Design review of an antibody Fv against small ribosomal subunit protein bS16

Target, small ribosomal subunit protein bS16: MAVKIRLKRMGSKRKPFYRIVVADSRSPRDGRFIEAVGYYNPLTNPVDLKLNEEDILNWLQKGAQPSDTVRNLLGSKGIMQKYHEARFAKK

Starting Fv, numbered sequentially along each chain: VH: QVQLQQSGPRLVRPSQTLSLTCAISGDSVSTLFITWNWIRQSPSRGLEWLGYTLYDWIWSNDYAVSVKSRITVNPDTSRNQFTLQLNSVTPEDTALYYCARMKRFRGREYWGQGTLVTVSS VL: QSALTQPASVSGSPGQSITISCTGTSSDIGSYNFVSWYQQHPDKAPKVLLYYVNKRPSGVSSRFSGSKSGNTASLTISGLQAEDQADYHCSSGANAYNLVFGGGTKLTVL

Predicted structure:
């Protein structure tokens, strides 16, 4: 089963915010998801970005694929670097 | 260590509201990504999940279709507890009621001791 | 949400292996690994035996194992013991946080 980490739109058209969710790749983008792992509001200053780092790293290690937008958000908080370093942990 | 202690009446008359409380020690009702659930058990229907309250930077709830028109589950952060209200009860709501702390995909769950509620006149 | 189907009862003798089935649909057990198993002794709350199909919490005996094939999950108890006499329930996470339970299986140890 292919699993993705993607944004789920919340709020209204003029005041959107997002949950960051883990979902089966076969699920509709605004449909069923496995769990929420983050919150993203791009309209605040500064941007409101909250991430469940432990669960996200666990899902990444299980092969979950972040969307391009989510990958950038995770990168902005150092999570992609931590994931990369964990895979290259010393020998 | 997380413990859940239930309280509430054991006898409720038909058409009234059933109210139960689950007090939490060793954790916070506002711990992120934890569902705080009510489940009931009867001989005729076995275990039946009723609903939860969840904090994931936003408070949210969801309920089983069978009860969603009559149920409310509320957190109480000041008392560190959560409650069940089930309106317009009938004898079919007679059951052993449990509260439970769950995190999906993690193996450790904590259940209250159970409260047997009888609905009769 | 879909009901999960379990046999009403099973029995076995000490030392034997027994298997309890839990059948759902492709939209719950078939597509996802949200299956949990619970043991419940009389007058006690249910206790998690397995989660995520086949993972054991710490303190749960390796005699308990789980699997799934298609829309059916299975709990296997090997080396059956008298204290295994209890009710057994399966559950699935049919969506993000909702739960659905099977009807329960009474295990009698002969």
């Amino acid at each position: 089963m292919a699993v993705k980490i993607r944004l789920k739109r919340m709020g209204s058209k003029r005041k959107p915010f997002y949950r960051i969710v883990v979902a089966d790749s076969r699920s509709p983008r605004d449909g069923r998801f496995i769990e929420a792992v983050g919150y993203y509001n791009p309209l605040t200053n500064p941007v409101d970005l909250k991430l469940n780092e432990e669960d996200i790293l666990n899902w990444l290690q299980k092969g979950a694929q972040p969307s391009d937008t989510v990958r950038n958000l995770l990168g902005s908080k150092g999570i992609m670097q931590k994931y990369h370093e964990a895979r290259f942990a010393k020998k | 260590q997380v413990q859940l202690q239930q309280s509430g009446p054991r006898l409720v008359r038909p058409s009234q509201t059933l109210s139960l409380t689950c007090a939490i020690s060793g954790d916070s009702v506002s711990t992120l990504f934890i569902t705080w659930n009510w489940i009931r058990q009867s001989p005729s229907r076995g275990l039946e999940w009723l609903g939860y309250t969840l904090y994931d930077w936003i408070w949210s709830n969801d309920y089983a279709v069978s009860v969603k028109s009559r149920i409310t589950v509320n957190p109480d952060t000041s008392r560190n507890q959560f409650t069940l209200q089930l309106n317009s009860v009938t004898p079919e709501d007679t059951a052993l009621y449990y509260c439970a702390r769950m995190k999906r995909f993690r193996g450790r769950e904590y259940w209250g001791q159970g409260t047997l509620v009888t609905v009769s006149s | 949400q879909s009901a999960l189907t379990q046999p009403a009862s099973v029995s076995g003798s000490p030392g034997q292996s027994i298997t309890i089935s839990c059948t759902g649909t492709s939209s719950d057990i078939g597509s996802y690994n949200f299956v949990s198993w619970y043991q419940q002794h009389p007058d006690k709350a249910p206790k998690v035996l397995l989660y995520y199909v086949n993972k054991r919490p710490s303190g749960v005996s390796s005699r308990f194992s789980g699997s799934k094939s298609g829309n059916t999950a299975s709990l296997t108890i090997s080396g059956l013991q008298a204290e295994d006499q209890a009710d057994y329930h399966c559950s699935s996470g049919a969506n993000a946080y909702n739960l659905v339970f099977g009807g329960g299986t009474k295990l009698t140890v002969l």

All structures and binding effects described here were computed, not measured.

The first variant carried VH F105S in CDR-H3, where the phenylalanine had rested on target Ile34 and Trp59. Swapped into the starting design, the substitution greatly boosted predicted binding, and the variant became the running best. The serine hydrogen-bonded to target Glu35, while VH Lys103 and Arg108 gained salt bridges to target Glu35 and Glu54, respectively. Removing the ring probably let the loop settle against these acidic residues.

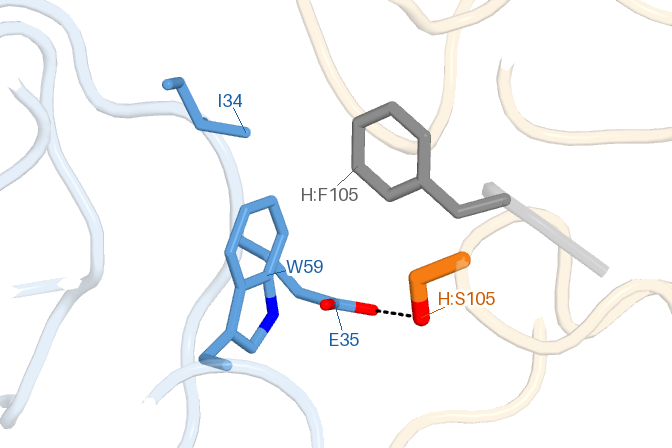
VH F105S beside target Ile34, Glu35 and Trp59, with the old side chain gray, the new one orange and target residues blue. These views use one predicted model apiece and draw its polar contacts as dashes; the description keeps to bonds found in a majority of the models.

VH R106L replaced a CDR-H3 arginine that formed salt bridges with target Glu54 and Asp55 and touched Asn58. Grafting it onto the running best left the modelled grip about the same, and it was not kept. Leucine still lay against target Glu54 and Asn58, suggesting that charge was dispensable here.

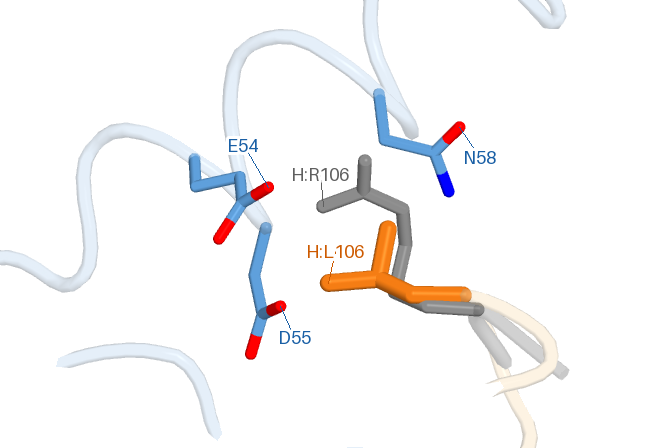
VH R106L with target Glu54, Asp55 and Asn58.

VL Y97F altered a CDR-L3 tyrosine that leaned on target Glu35 and hydrogen-bonded to the backbone of Ala36. The predicted change in binding was a large decrease, and the variant was dropped. No reliable bound structure emerged, but since phenylalanine lacks only the hydroxyl, the hydrogen bond was probably an important anchor.

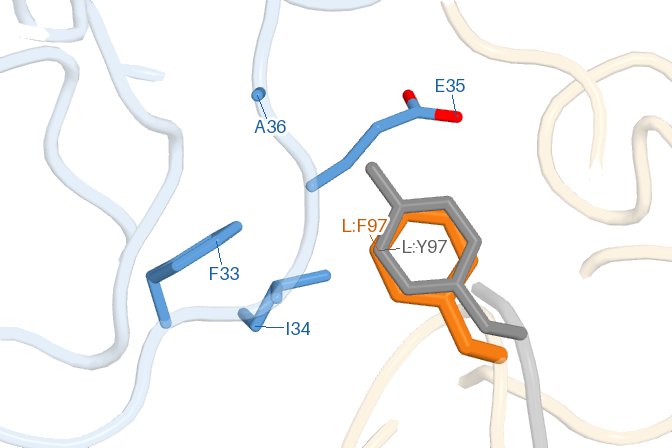
VL Y97F with target Phe33, Ile34, Glu35 and Ala36.

VH W57G removed a CDR-H2 tryptophan that covered target Gly38, Tyr39 and Lys50. With this substitution, expected affinity rose, and the variant became the running best. Glycine only grazed target Tyr39, but VH Leu32 now met target Tyr39 and Lys50, and VH Lys103 pressed against target Asp55. The bulky indole may have kept the neighboring loops from seating closely.

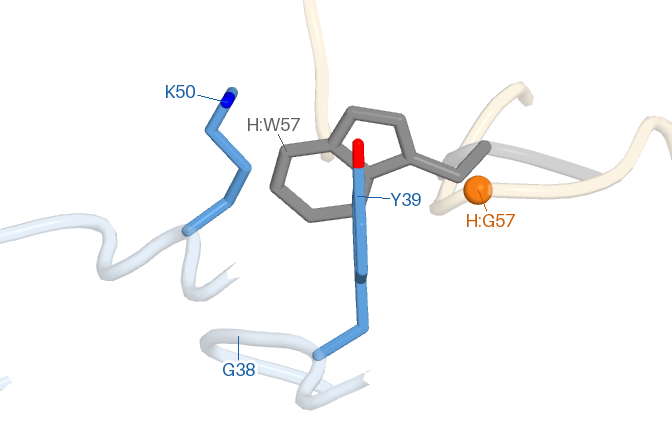
VH W57G with target Gly38, Tyr39 and Lys50.

VH F33Y added a hydroxyl to the CDR-H1 ring lying across target Ala36, Val37, Gly38 and Asn52. Computed affinity worsened, so phenylalanine stayed. Tyrosine kept those contacts and added a hydrogen bond to the target Gly38 backbone, so the contacts did not explain the loss. Burying the hydroxyl may have cost more than the bond repaid.

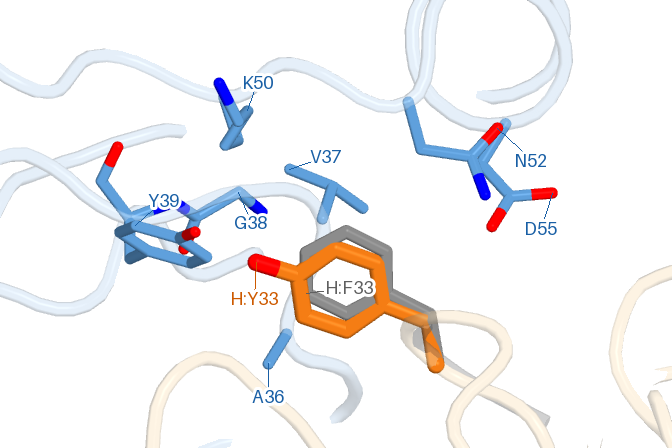
VH F33Y with target residues including Ala36, Val37, Gly38 and Asn52.

VH K103W replaced the CDR-H3 lysine that bridged target Glu35 and Asp55. Swapped into the running best, it severely impaired predicted binding and was discarded. The complex could not be modelled with confidence. Tryptophan cannot form salt bridges, and its bulk probably fitted poorly between the carboxylates.

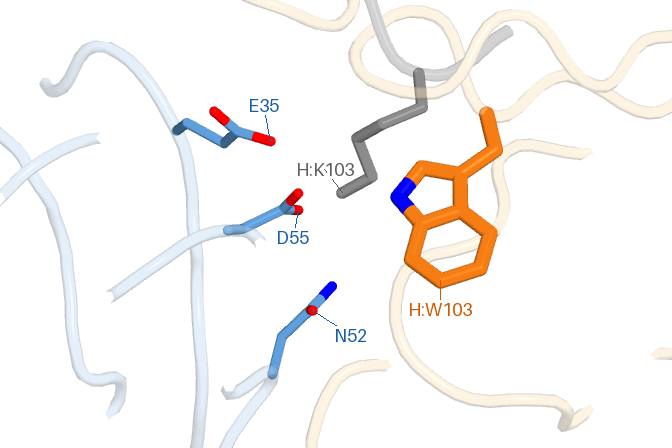
VH K103W with target Glu35, Asn52 and Asp55.

VH S105K/VL Y52Q changed both chains. The serine had hydrogen-bonded to target Glu35, made a backbone hydrogen bond to Asn58 and touched Trp59, while the CDR-L2 tyrosine had rested on target Trp59 and Lys62. Grafting the pair onto the running best greatly loosened its modelled grip, and neither was kept. No dependable pose was found. Crowding by the lysine or loss of the aromatic contact could have been responsible, but the two effects were not separated.

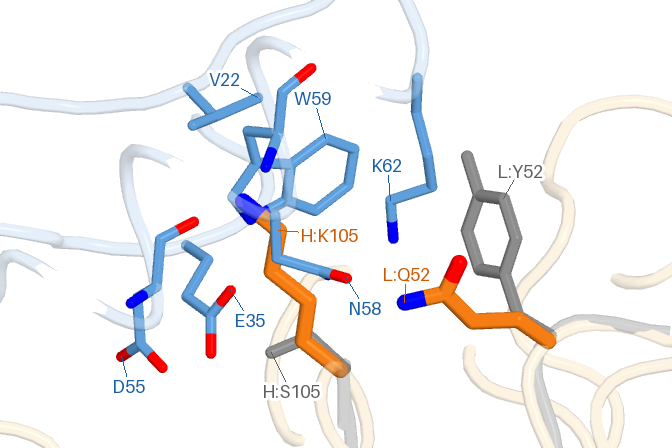
VH S105K/VL Y52Q laid onto the earlier design's pose, with target residues including Glu35, Asn58, Trp59 and Lys62.

VH L32S/R106L replaced the CDR-H1 leucine touching target Tyr39 and Lys50, along with the arginine paired with target Glu54 and Asp55. The predicted result was an increase in binding, and both substitutions entered the running best. VH Ser32 made only glancing contact, and VH Leu106 lay against target Glu54 and Asn58. VH Phe33 extended its contacts to target Tyr39 and Lys50, and VH Asp56 reached target Ala36. The smaller serine may have made room for the adjacent ring. That would fit the earlier neutral result for R106L, although L32S was never tried alone.

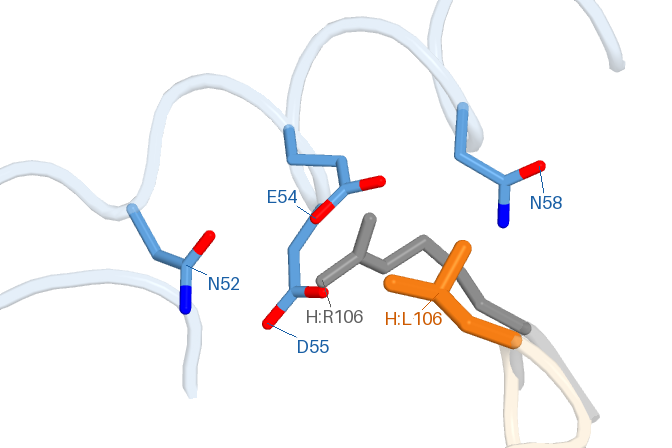
VH R106L with target Asn52, Glu54, Asp55 and Asn58.

VH I58W enlarged a CDR-H2 residue that just brushed target Met10, Phe17 and Arg19. With tryptophan there, expected affinity held roughly steady, and the running best stood. The ring made fuller contact with the same residues, so extra packing on this patch appeared to be worth little.

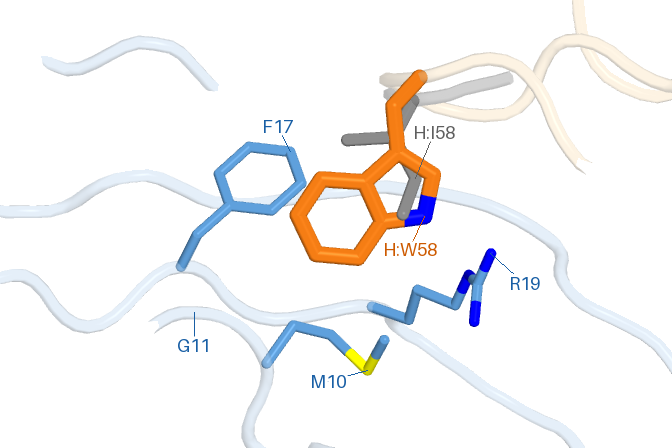
VH I58W with target Met10, Gly11, Phe17 and Arg19.

VL F34Y modified the CDR-L1 ring seated on target Ile34 and Trp59. Computed affinity worsened sharply, and phenylalanine was retained. Tyrosine hydrogen-bonded to target Glu35 but left Trp59, and VH Asp56, Lys103 and Leu106 each lost some packing. Accommodating a hydroxyl at this hydrophobic spot probably shifted the wider interface.

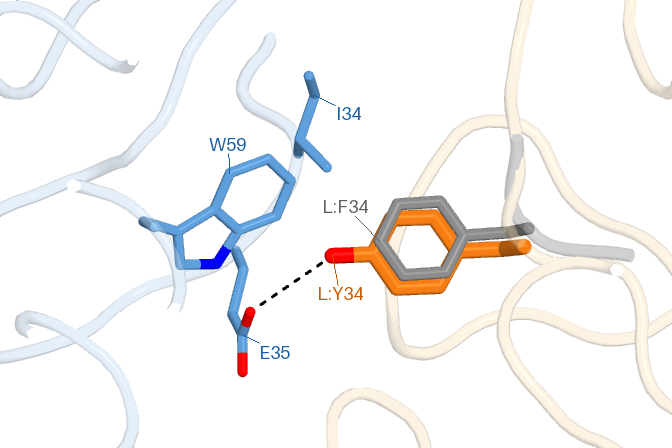
VL F34Y with target Ile34, Glu35 and Trp59.

VH R108H replaced the CDR-H3 arginine that formed a salt bridge with target Glu54. Swapped into the running best, it impaired predicted binding and was set aside. Histidine hardly reached the glutamate. Being shorter and mostly uncharged, it was probably unable to sustain the ion pair.

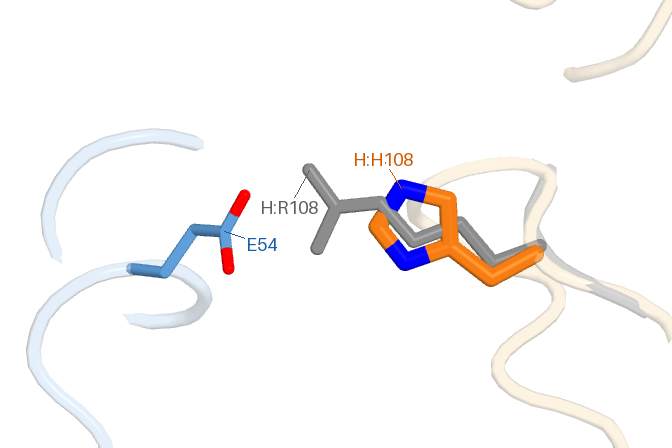
VH R108H with target Glu54.

VH D56W changed a CDR-H2 aspartate that sat against target Arg19 and Ala36 and formed a salt bridge with the arginine. Grafting it onto the running best loosened the modelled grip, so aspartate remained. Tryptophan touched both residues and also target Phe33, but the added surface apparently did not make up for the lost charge pairing.

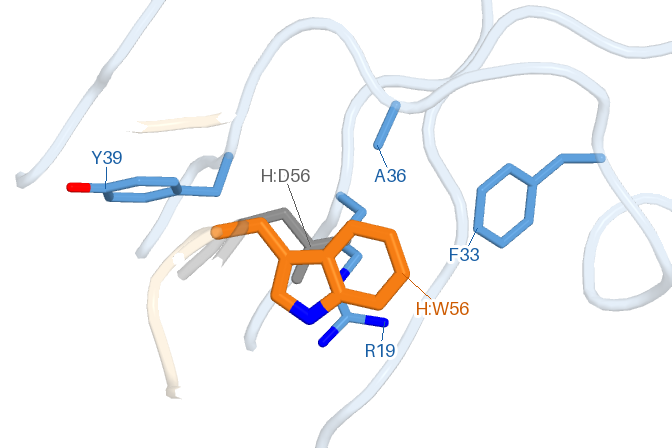
VH D56W with target Arg19, Phe33, Ala36 and Tyr39.

VL Y52E/Y97V replaced the tyrosine on target Trp59 and Lys62 and the one engaging target Glu35 and the Ala36 backbone. The prediction was a large decrease in binding, and the pair was rejected. VL Glu52 formed a salt bridge with target Lys62, though VL Lys55 now lay close to that same positive charge. VL Val97 only skimmed target Phe33 and Ile34, and VL Asn95 and Ala96 lost packing. A loosened CDR-L3, lost aromatic contact and charge repulsion could all have contributed.

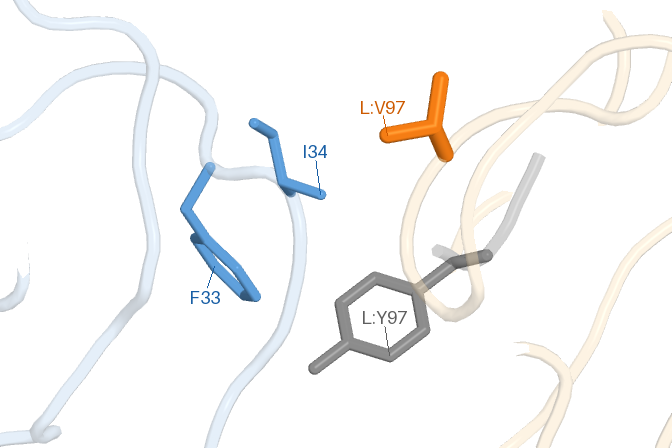
VL Y97V with target Phe33 and Ile34, the old binder laid onto the new pose.

VH R108Y put an aromatic ring in place of the arginine paired with target Glu54. With it, expected affinity fell steeply, and arginine was kept. The binder could not be placed reliably. As with histidine, the likely cause was the loss of a long, positively charged side chain.

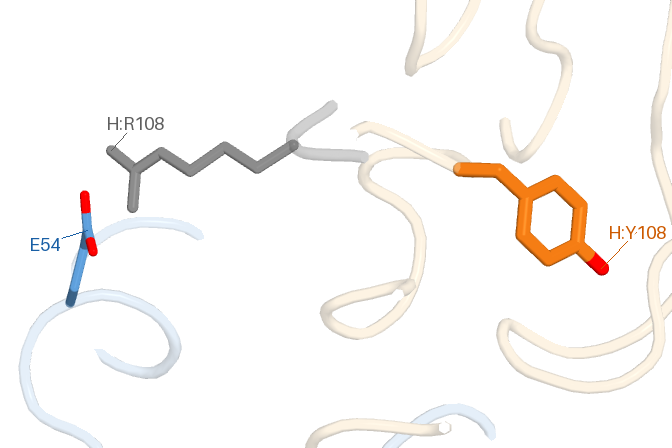
VH R108Y laid onto the earlier design's pose, with target Glu54.

VH I58V/VL S31I altered two residues in light contact with the target: the isoleucine near its Met10, Phe17 and Arg19, and the CDR-L1 serine near its Met1. Computed affinity was about the same, and the running best did not change. Both new side chains stayed at the margin of the interface, which probably explained the tolerance.

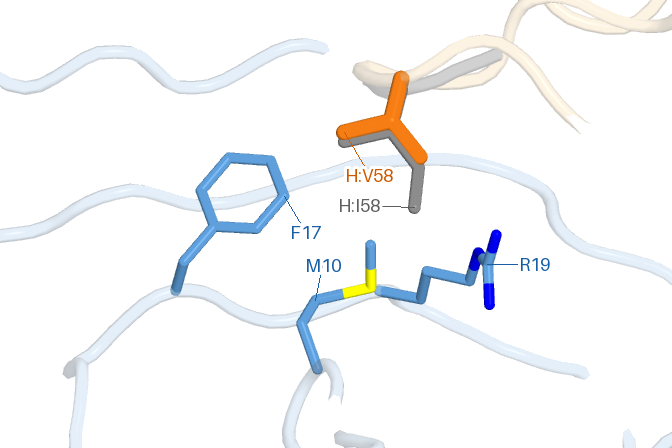
VH I58V with target Met10, Phe17 and Arg19.

VL Y97V, on its own, removed the ring on target Glu35 and the hydroxyl bonded to the Ala36 backbone. Swapped into the running best, it severely impaired predicted binding and was not adopted. No trustworthy pose resulted. This substitution could thus have accounted for the loss with VL Y52E/Y97V, and, like Y97F, it pointed to a need for the tyrosine's hydrogen bond.

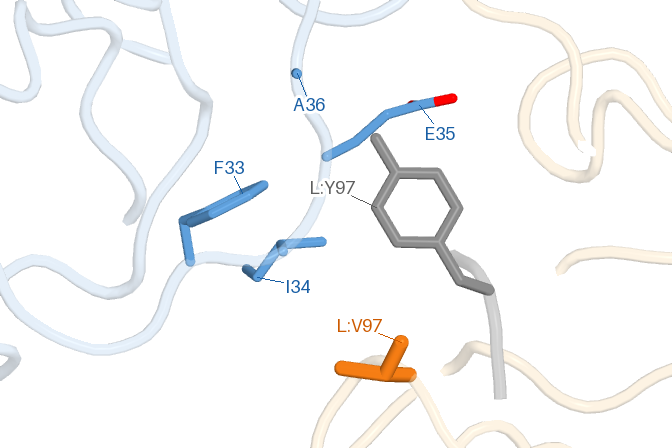
VL Y97V laid onto the earlier design's pose, with target Phe33, Ile34, Glu35 and Ala36.

The best design overall carried VH L32S/W57G/F105S/R106L with VL unchanged. It was predicted to bind far better than the start, and its interface was modelled with confidence.

Its sequence: VH: QVQLQQSGPRLVRPSQTLSLTCAISGDSVSTSFITWNWIRQSPSRGLEWLGYTLYDGIWSNDYAVSVKSRITVNPDTSRNQFTLQLNSVTPEDTALYYCARMKRSLGREYWGQGTLVTVSS VL: QSALTQPASVSGSPGQSITISCTGTSSDIGSYNFVSWYQQHPDKAPKVLLYYVNKRPSGVSSRFSGSKSGNTASLTISGLQAEDQADYHCSSGANAYNLVFGGGTKLTVL

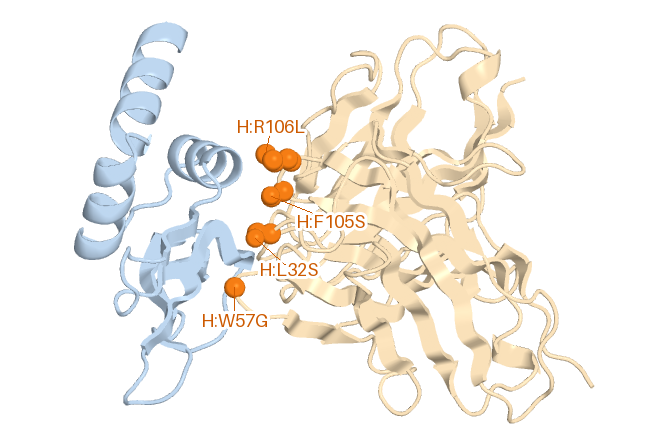
The whole final complex, with the target pale blue, the binder pale orange and the side chains that differ from the start as orange spheres.

The predictions favored a binder that matched the target's charges and held the strand from Ile34 to Tyr39. Long cationic side chains suited the acidic patch, with VH Lys103 between target Glu35 and Asp55 and VH Arg108 at target Glu54, while acidic VH Asp56 answered target Arg19. Along the strand, VL Tyr97 and the VL Ala96 backbone supplied hydrogen bonds to the target backbone. Plain phenyl rings were preferred at VH Phe33, over target Ala36 to Tyr39, and at VL Phe34, on target Ile34 and Trp59. VL Tyr52 covered target Trp59 and Lys62, although its contribution was never isolated.

Small residues were favored at VH 57 and 105, and probably at VH 32. VH 106 accepted arginine or leucine, and the substitutions at VH 58 and VL 31 made little difference. The predictions argued against adding hydroxyls to the two phenylalanines, removing the hydroxyl from VL Tyr97, or trading the salt bridges at VH 56, 103 and 108 for aromatic side chains.